# A minibinder against bacterial holo-[acyl-carrier-protein] synthase

The starting design is a 64-residue, three-helix minibinder that lays its first helix across a hydrophobic patch of bacterial holo-[acyl-carrier-protein] synthase.

Target sequence: MIFGIGTDIVRVGRMQEDLDRFGDRFSERILTSGELLDFRKNANKANFLARRFAAKEATVKAMGTGFRDGIQLHDIEVTHDAQGKPILAFHGRAQEFLQAKNIAVAHISLADEKDHAVAFVTLETN

Starting binder: DKLGGYTKEQLETIAWQIYLIVRIKGERPLTRKEADEGAIRKLSEKTGITEEQARDFLNKNIFN

Folding the sequences together gives this model.
Amino acid sequence: MIFGIGTDIVRVGRMQEDLDRFGDRFSERILTSGELLDFRKNANKANFLARRFAAKEATVKAMGTGFRDGIQLHDIEVTHDAQGKPILAFHGRAQEFLQAKNIAVAHISLADEKDHAVAFVTLETN
Amino acid sequence: DKLGGYTKEQLETIAWQIYLIVRIKGERPLTRKEADEGAIRKLSEKTGITEEQARDFLNKNIFN
């Protein structure tokens, strides 16, 4: 059963501006340590950040919570399966929320254009 | 050592999360100054510290 859906769109230029302003402090506040490894390999830093922020925001919209009640950006991680497909991993308070709501499956799709990144997330209960 | 019942580390975590959401998520484009002012007000609202205290904290620890 569908628990919730979430969508978010992020302007790449805003990410570039703040990456320029704050440097590594900015990326480290958005990305998990695992995601930072992928970030360092990616040539298009601002676009990468936009995709990851959109993914995390779409996720908390699908949860119906936003970043409230201790749910943080680092609680939501984009990883990849063996075929390179994006997969969501959950930590901390976000993980606790999913367990409490019996949310067993998360699906994510990412898309981007030159100026924008889009994420779409669905969450399913058993 | 604490401000509004929060450690420096706790306030930094809260402040960064507020700033990121105010700056990035807005439906209309916000200038950097508008986003900084919005973050100051929201930090004050969220934590109960005064706007003056929130401004000083953000300028010293985040916006510096």
């Amino acid at each position: 059963m569908i628990f919730g859906i979430g969508t978010d769109i992020v302007r790449v230029g805003r990410m570039q501006e703040d990456l320029d302003r704050f440097g590594d402090r900015f990326s480290e506040r958005i990305l998990t340590s695992g995601e930072l490894l992928d970030f360092r390999k990616n040539a298009n830093k601002a676009n990468f950040l936009a995709r990851r922020f959109a993914a995390k925001e779409a996720t908390v919209k699908a949860m119906g919570t936003g970043f409230r009640d201790g749910i943080q950006l680092h609680d939501i991680e984009v990883t990849h399966d063996a075929q390179g497909k994006p997969i969501l991993a959950f930590h901390g308070r976000a993980q606790e929320f999913l367990q409490a709501k019996n949310i067993a499956v998360a699906h994510i799709s990412l898309a981007d254009e030159k100026d924008h990144a889009v994420a779409f997330v669905t969450l399913e209960t058993n | 050592d604490k401000l509004g019942g929060y450690t420096k580390e706790q306030l930094e975590t809260i402040a960064w999360q507020i700033y990121l959401i105010v700056r990035i998520k807005g439906e209309r484009p916000l200038t950097r100054k508008e986003a900084d002012e919005g973050a100051i007000r929201k930090l004050s609202e969220k934590t109960g510290i005064t706007e003056e205290q929130a401004r000083d904290f953000l300028n010293k620890n985040i916006f510096n």

From helix 1, binder Trp16, Tyr19, Leu20, Ile21 and Ile24 cover a surface that includes target Phe22, Phe26, Phe53 and Phe67. Around the rim, binder Glu12 pairs with target Arg29, and binder Arg23 with target Glu17 and Asp18. Helix 2 reaches target Arg21, and helix 3 meets target Arg25.

All structures and binding changes here come from computational prediction, not measurement. Each variant is built on and compared with the best design so far, called the reference.

## The loop after helix 1

What does R28W do in this loop? It is predicted to leave binding about the same. Binder Arg28 makes a backbone hydrogen bond with target Arg14, whereas tryptophan finds no lasting partner, and binder Gln17 lets go of target Phe67. These contacts appear dispensable, and the starting design remains the reference.

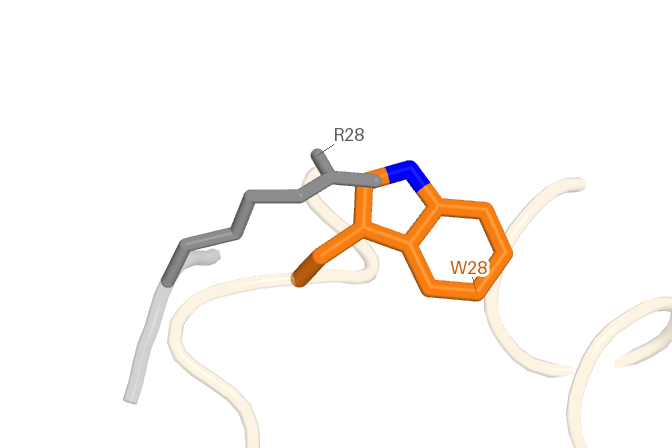
R28W has no target residue near enough to draw; close-ups show the old side chain in gray, the new in orange and target residues in blue. These views use one predicted model apiece and draw its polar contacts as dashes; some don't hold up in repeat predictions, and the text doesn't count them.

## Helix 3, the hydrophobic patch and the loop

How does F63E fare in helix 3? It is predicted to impair binding severely. Binder Phe63 only grazes target Arg21 and Phe22, yet with glutamate the binder cannot be placed reliably. So little contact hardly explains the loss; the ring may instead support the binder's own fold.

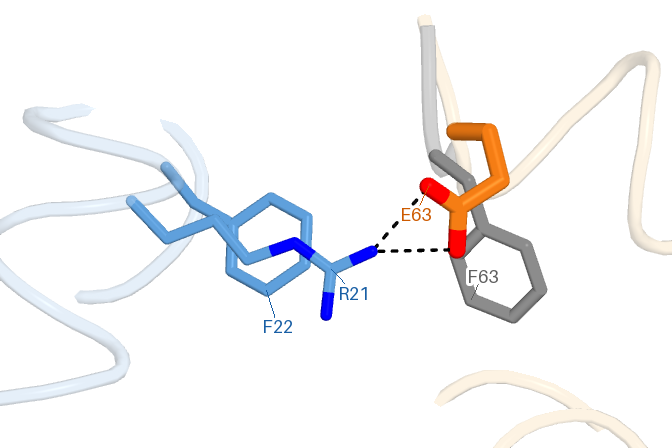
F63E is shown beside target Arg21 and Phe22.

What about L20M+I24V+F63Q, spanning helices 1 and 3? The modelled interaction gets much weaker. In the reference, binder Leu20 rests against target Phe26 and Ile30, and binder Ile24 against target Val10, Met15, Phe26 and Phe53. The variant has no dependable pose. Reshaping these side chains or losing the binder's Phe63 ring could be responsible, but the effects cannot be separated.

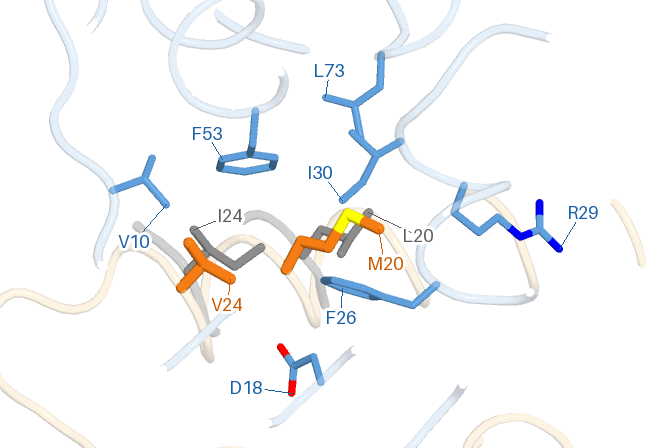
L20M and I24V appear among target residues including Val10, Phe26, Ile30 and Phe53.

Does N61E, in helix 3, make a difference? It is predicted to be harmless, with no gain. Glutamate keeps the backbone hydrogen bond to target Arg25, a bond that need not depend on the side chain. Elsewhere, binder Leu20 gains target Phe53, while binder Gln17 and Ile21 lose target Phe67.

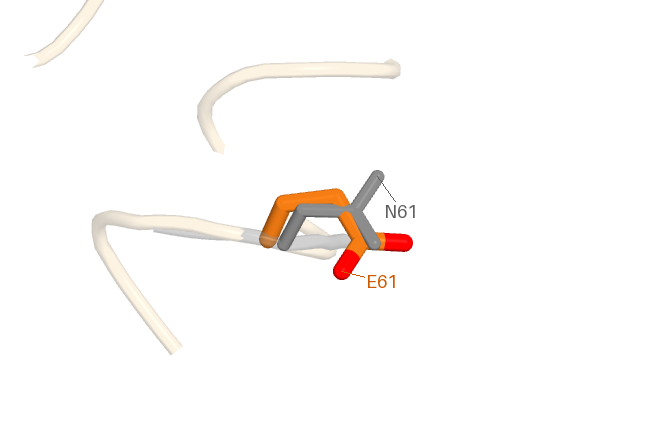
N61E is shown with no target residue close enough to draw.

And its neighbour, I62Q? This mutation is predicted to diminish binding. Binder Ile62 also makes a backbone hydrogen bond to target Arg25, but glutamine leaves the binding arrangement uncertain. Perhaps the hydrophobic side chain holds the end of helix 3 in position.

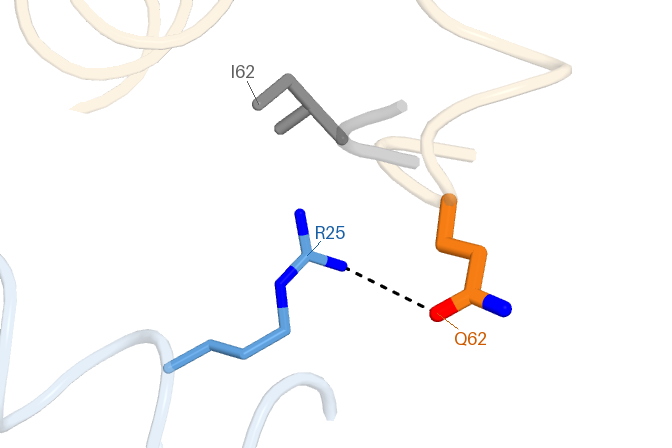
I62Q is shown with target Arg25.

Back in the loop, what comes of L30Y? The modelled interaction is essentially unchanged. Leucine and tyrosine both merely brush target Arg14, so the larger ring seems to add nothing, and binder Ile24 loses contact with target Phe26. The reference is still the starting design.

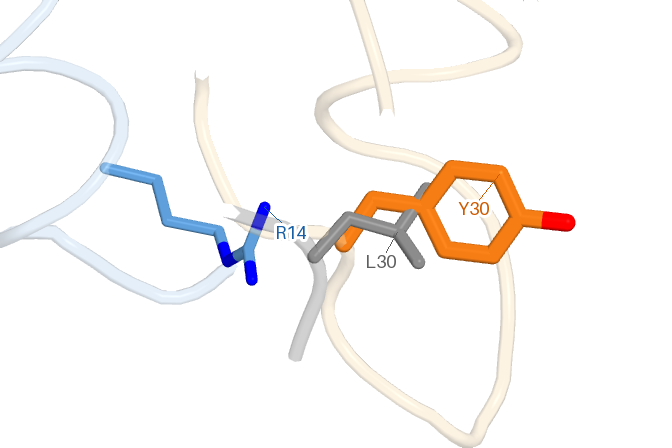
L30Y is shown near target Arg14.

## Helix 1 and the charged rim

What happens with R23H, late in helix 1? It is predicted to improve binding, and the variant becomes the reference. Histidine replaces arginine's salt bridges to target Glu17 and Asp18 with hydrogen bonds and keeps the backbone bond to target Arg14. A compact polar ring may suit this acidic spot better than a long, flexible cation.

Packing shifts too: binder Leu20 gains target Phe53, binder Ile24 trades target Phe26 for Arg14, and binder Ile21 and Lys25 lose target Phe67 and Glu57, respectively.

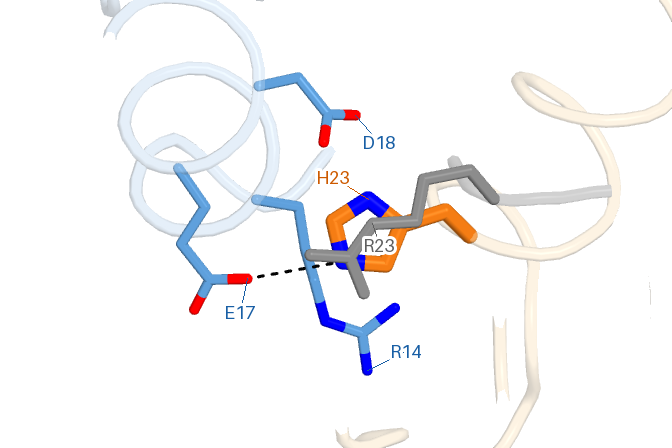
R23H is shown with target Arg14, Glu17 and Asp18.

Does moving a side-chain branch with L20I matter? Predicted binding stays about level, and the mutation is not kept. Isoleucine retains target Phe26 and Phe53 and exchanges target Ile30 for Leu73, while binder Ile21 regains target Phe67. The patch apparently accepts either hydrophobic isomer.

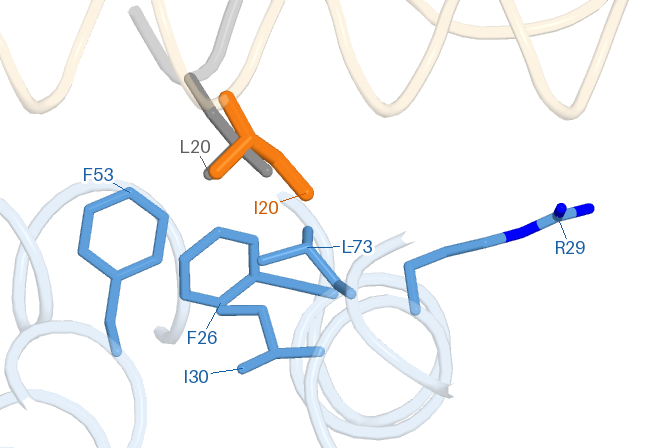
L20I is shown with target Phe26, Arg29, Ile30, Phe53 and Leu73.

How does the target receive I24K+D36T+N64R? The combination is predicted to be very harmful. In the reference, binder Ile24 lies against target Arg14, Met15 and Phe53, binder Asp36 pairs with target Arg21, and the binder's terminal Asn64 skims target Arg25. No trustworthy pose emerges for the variant. Burying a charge and removing a salt bridge are both plausible costs, though neither is isolated here.

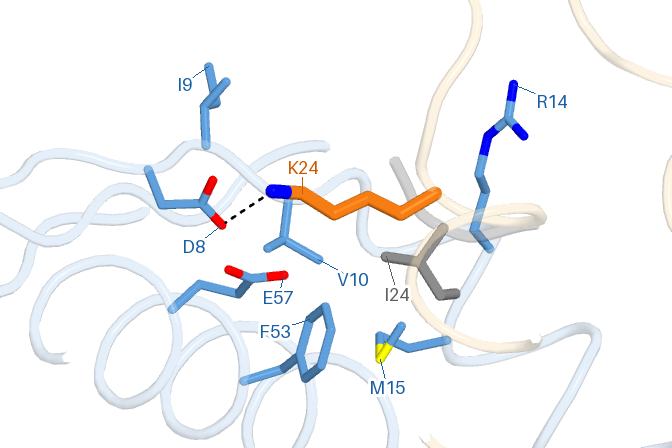
I24K appears among target residues including Val10, Arg14, Met15 and Phe53.

What does D36S do by itself in helix 2? It is predicted to diminish binding sharply. The salt bridge to target Arg21 disappears, and the short, neutral serine makes no stable contact in its place. Binder Arg32 also lies near that target arginine, so the aspartate may both anchor helix 2 and offset repulsion.

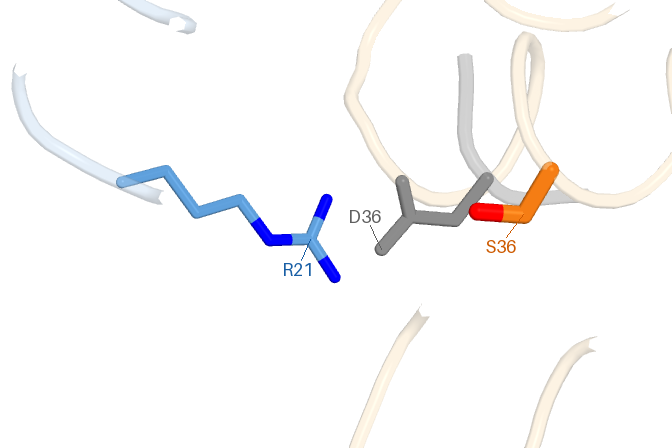
D36S is shown with target Arg21.

## Along helix 1 and just beyond it

What does one methyl group do in G26A, just past helix 1? It is predicted to boost binding greatly, and it joins R23H in the reference. Glycine has only glancing contact with target Arg11 and Arg14, whereas alanine makes a backbone hydrogen bond to target Arg14. A methyl cannot form that bond itself, so it probably helps by restricting the loop to a suitable shape.

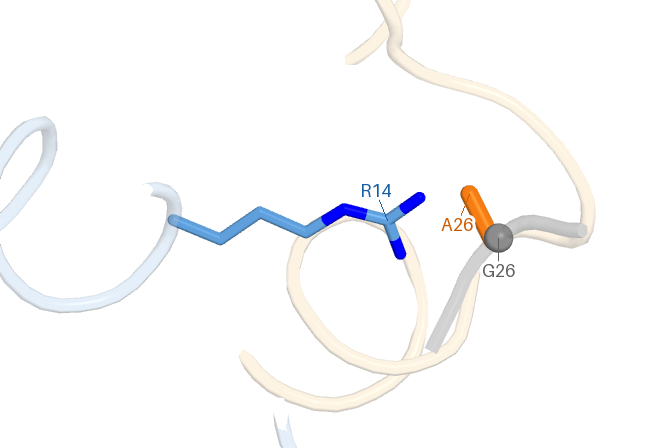
G26A is shown with target Arg14.

And the opposite exchange, A15G, within helix 1? This is predicted to be harmless, and the reference stands. Neither residue consistently touches the target. Glycine generally destabilizes helices, but no such cost is apparent here.

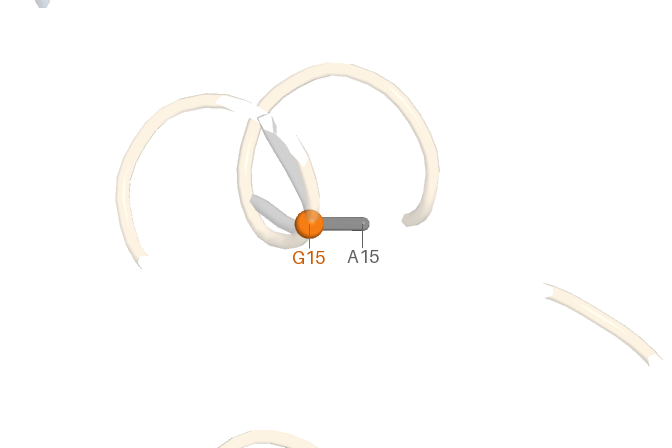
A15G is shown with no target residue near enough to include.

What follows from L20I+K25E+K46R, across helices 1 and 2? The modelled interaction gets stronger, and all three mutations enter the reference. Binder Ile20 keeps leucine's partners, target Phe26, Ile30 and Phe53. Binder Lys25 pairs with target Asp8 and bonds to the backbone of target Ile9, but sits near the positive target Lys61. Glutamate gives up those interactions and lies against target Phe53 and Glu57, close to the negative charges of target Asp8 and Glu57.

Binder Arg46 reaches target Arg68 despite their like charges, where lysine has no regular partner, and binder Ile21 gains target Phe53 and Phe67. Charge pairing does not explain the result. Added packing might, but no single mutation can take the credit.

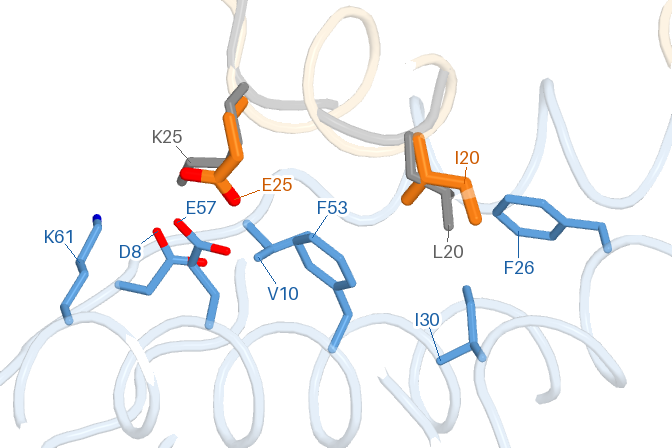
K25E and L20I appear with target residues including Asp8, Phe26, Phe53, Glu57 and Lys61.

## The end of helix 3

How does a positive charge fare in helix 3, with F63K? It is predicted to impair binding heavily. Lysine, like phenylalanine, makes only faint contact with target Arg21 and Phe22, while binder Ile21 loses target Phe53. That distant change fits a role for the ring in the binder's own packing.

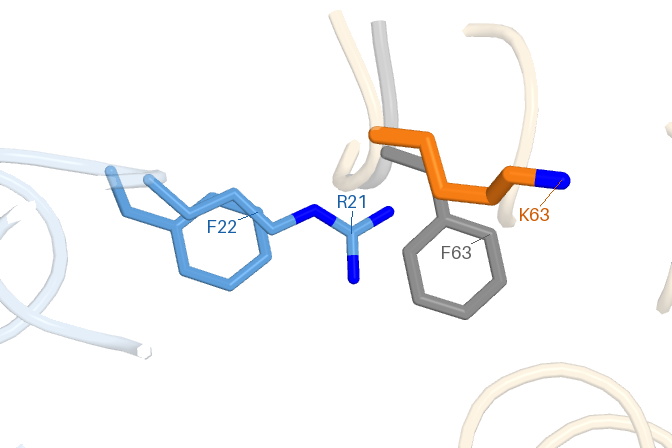
F63K is shown beside target Arg21 and Phe22.

What of a short acid there, F63D? The modelled interaction becomes far weaker. Aspartate does form a salt bridge with target Arg21, and binder Ile62 gains target Phe22, so the contacts alone would suggest an improvement. Whatever support phenylalanine provides seems to be worth more than the new ion pair.

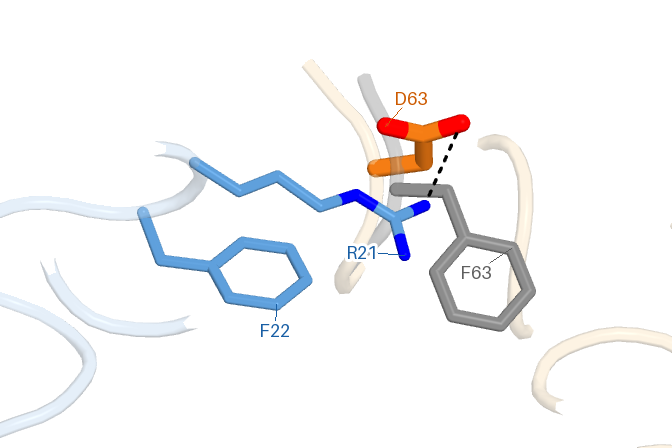
F63D is shown with target Arg21 and Phe22.

## The hydrophobic face of helix 1

Where does I24S+F63W+N64T lead? It is predicted to diminish binding greatly. Serine hydrogen-bonds to target Glu57 but gives up isoleucine's contacts with target Val10, Arg14, Met15 and Phe53. Tryptophan presses more fully against target Arg21 and Phe22, and threonine loses asparagine's hydrogen bond to target Arg25. Uncovering the hydrophobic patch is a likely cost, although any of the three mutations could contribute.

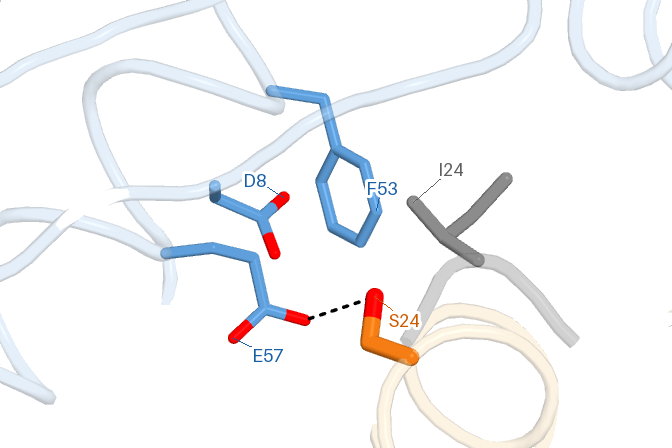
I24S is shown with target Asp8, Phe53 and Glu57, the old binder overlaid on the new pose.

How about I21H+H23I+F63W? This set is predicted to be strongly harmful. Binder His21 loses isoleucine's hold on target Phe53 and Phe67 and scarcely reaches target Glu57. Binder Ile23 still touches target Asp18 but cannot make histidine's hydrogen bonds to it or to target Glu17. Binder Tyr19 also loses target Asp18, and binder Trp63 just grazes target Arg21. The swap appears to mismatch polarity at both helix 1 sites, though tryptophan's share is unknown.

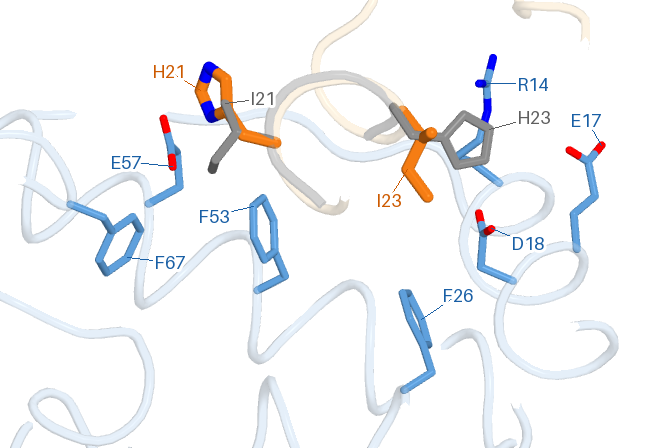
H23I and I21H appear with target residues including Glu17, Asp18, Phe53 and Phe67.

What does I24E do alone? The modelled interaction weakens drastically. Glutamate still meets target Phe53, but loses target Val10, Arg14 and Met15 and lies near the acidic target Asp8 and Glu57. Repulsion may contribute, yet lost hydrophobic bulk is what this variant shares with those carrying valine, lysine or serine here.

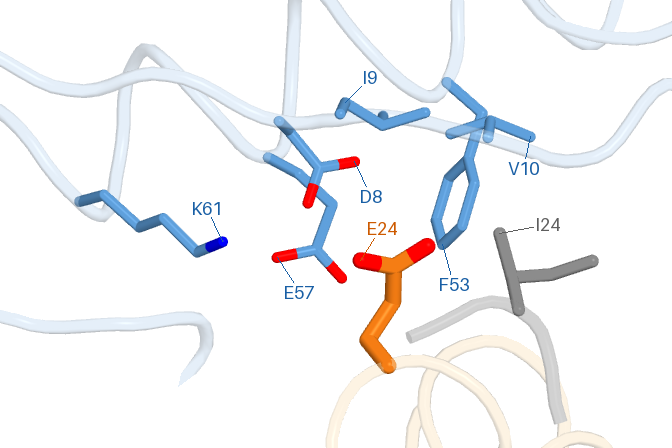
I24E appears with target residues including Asp8, Phe53 and Glu57, the old binder overlaid on the new pose.

## The interface as a whole

The best design carries L20I+R23H+K25E+G26A+K46R. Its interface is modelled with confidence, and it is predicted to bind far better than the start.

Final binder: DKLGGYTKEQLETIAWQIYIIVHIEAERPLTRKEADEGAIRKLSERTGITEEQARDFLNKNIFN

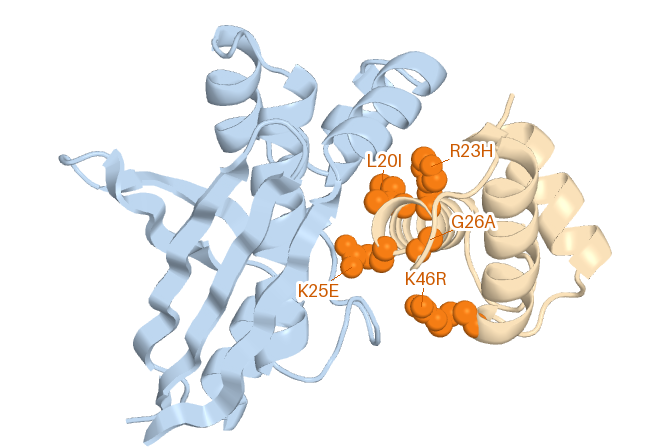
The final complex shows the target in pale blue and the binder in pale orange, with side chains that differ from the start as orange spheres.

The predictions favor a binder whose first helix covers the target's phenylalanine-rich patch with Trp16, Tyr19, leucine or isoleucine at 20, Ile21 and especially Ile24. At the rim, they favor binder His23 hydrogen-bonding to target Glu17 and Asp18, binder Ala26 with its backbone bond to target Arg14, and binder Asp36 paired with target Arg21. Binder Glu25 and Arg46 are supported only as a set with Ile20.

They also favor keeping binder Ile62 and Phe63, although these hydrophobic side chains show little contact with the target, while binder positions 15, 28, 30 and 61 tolerate the mutations tried. The changes to avoid are charged or polar residues at binder positions 24 and 63, glutamine at 62, and loss of the acid at 36.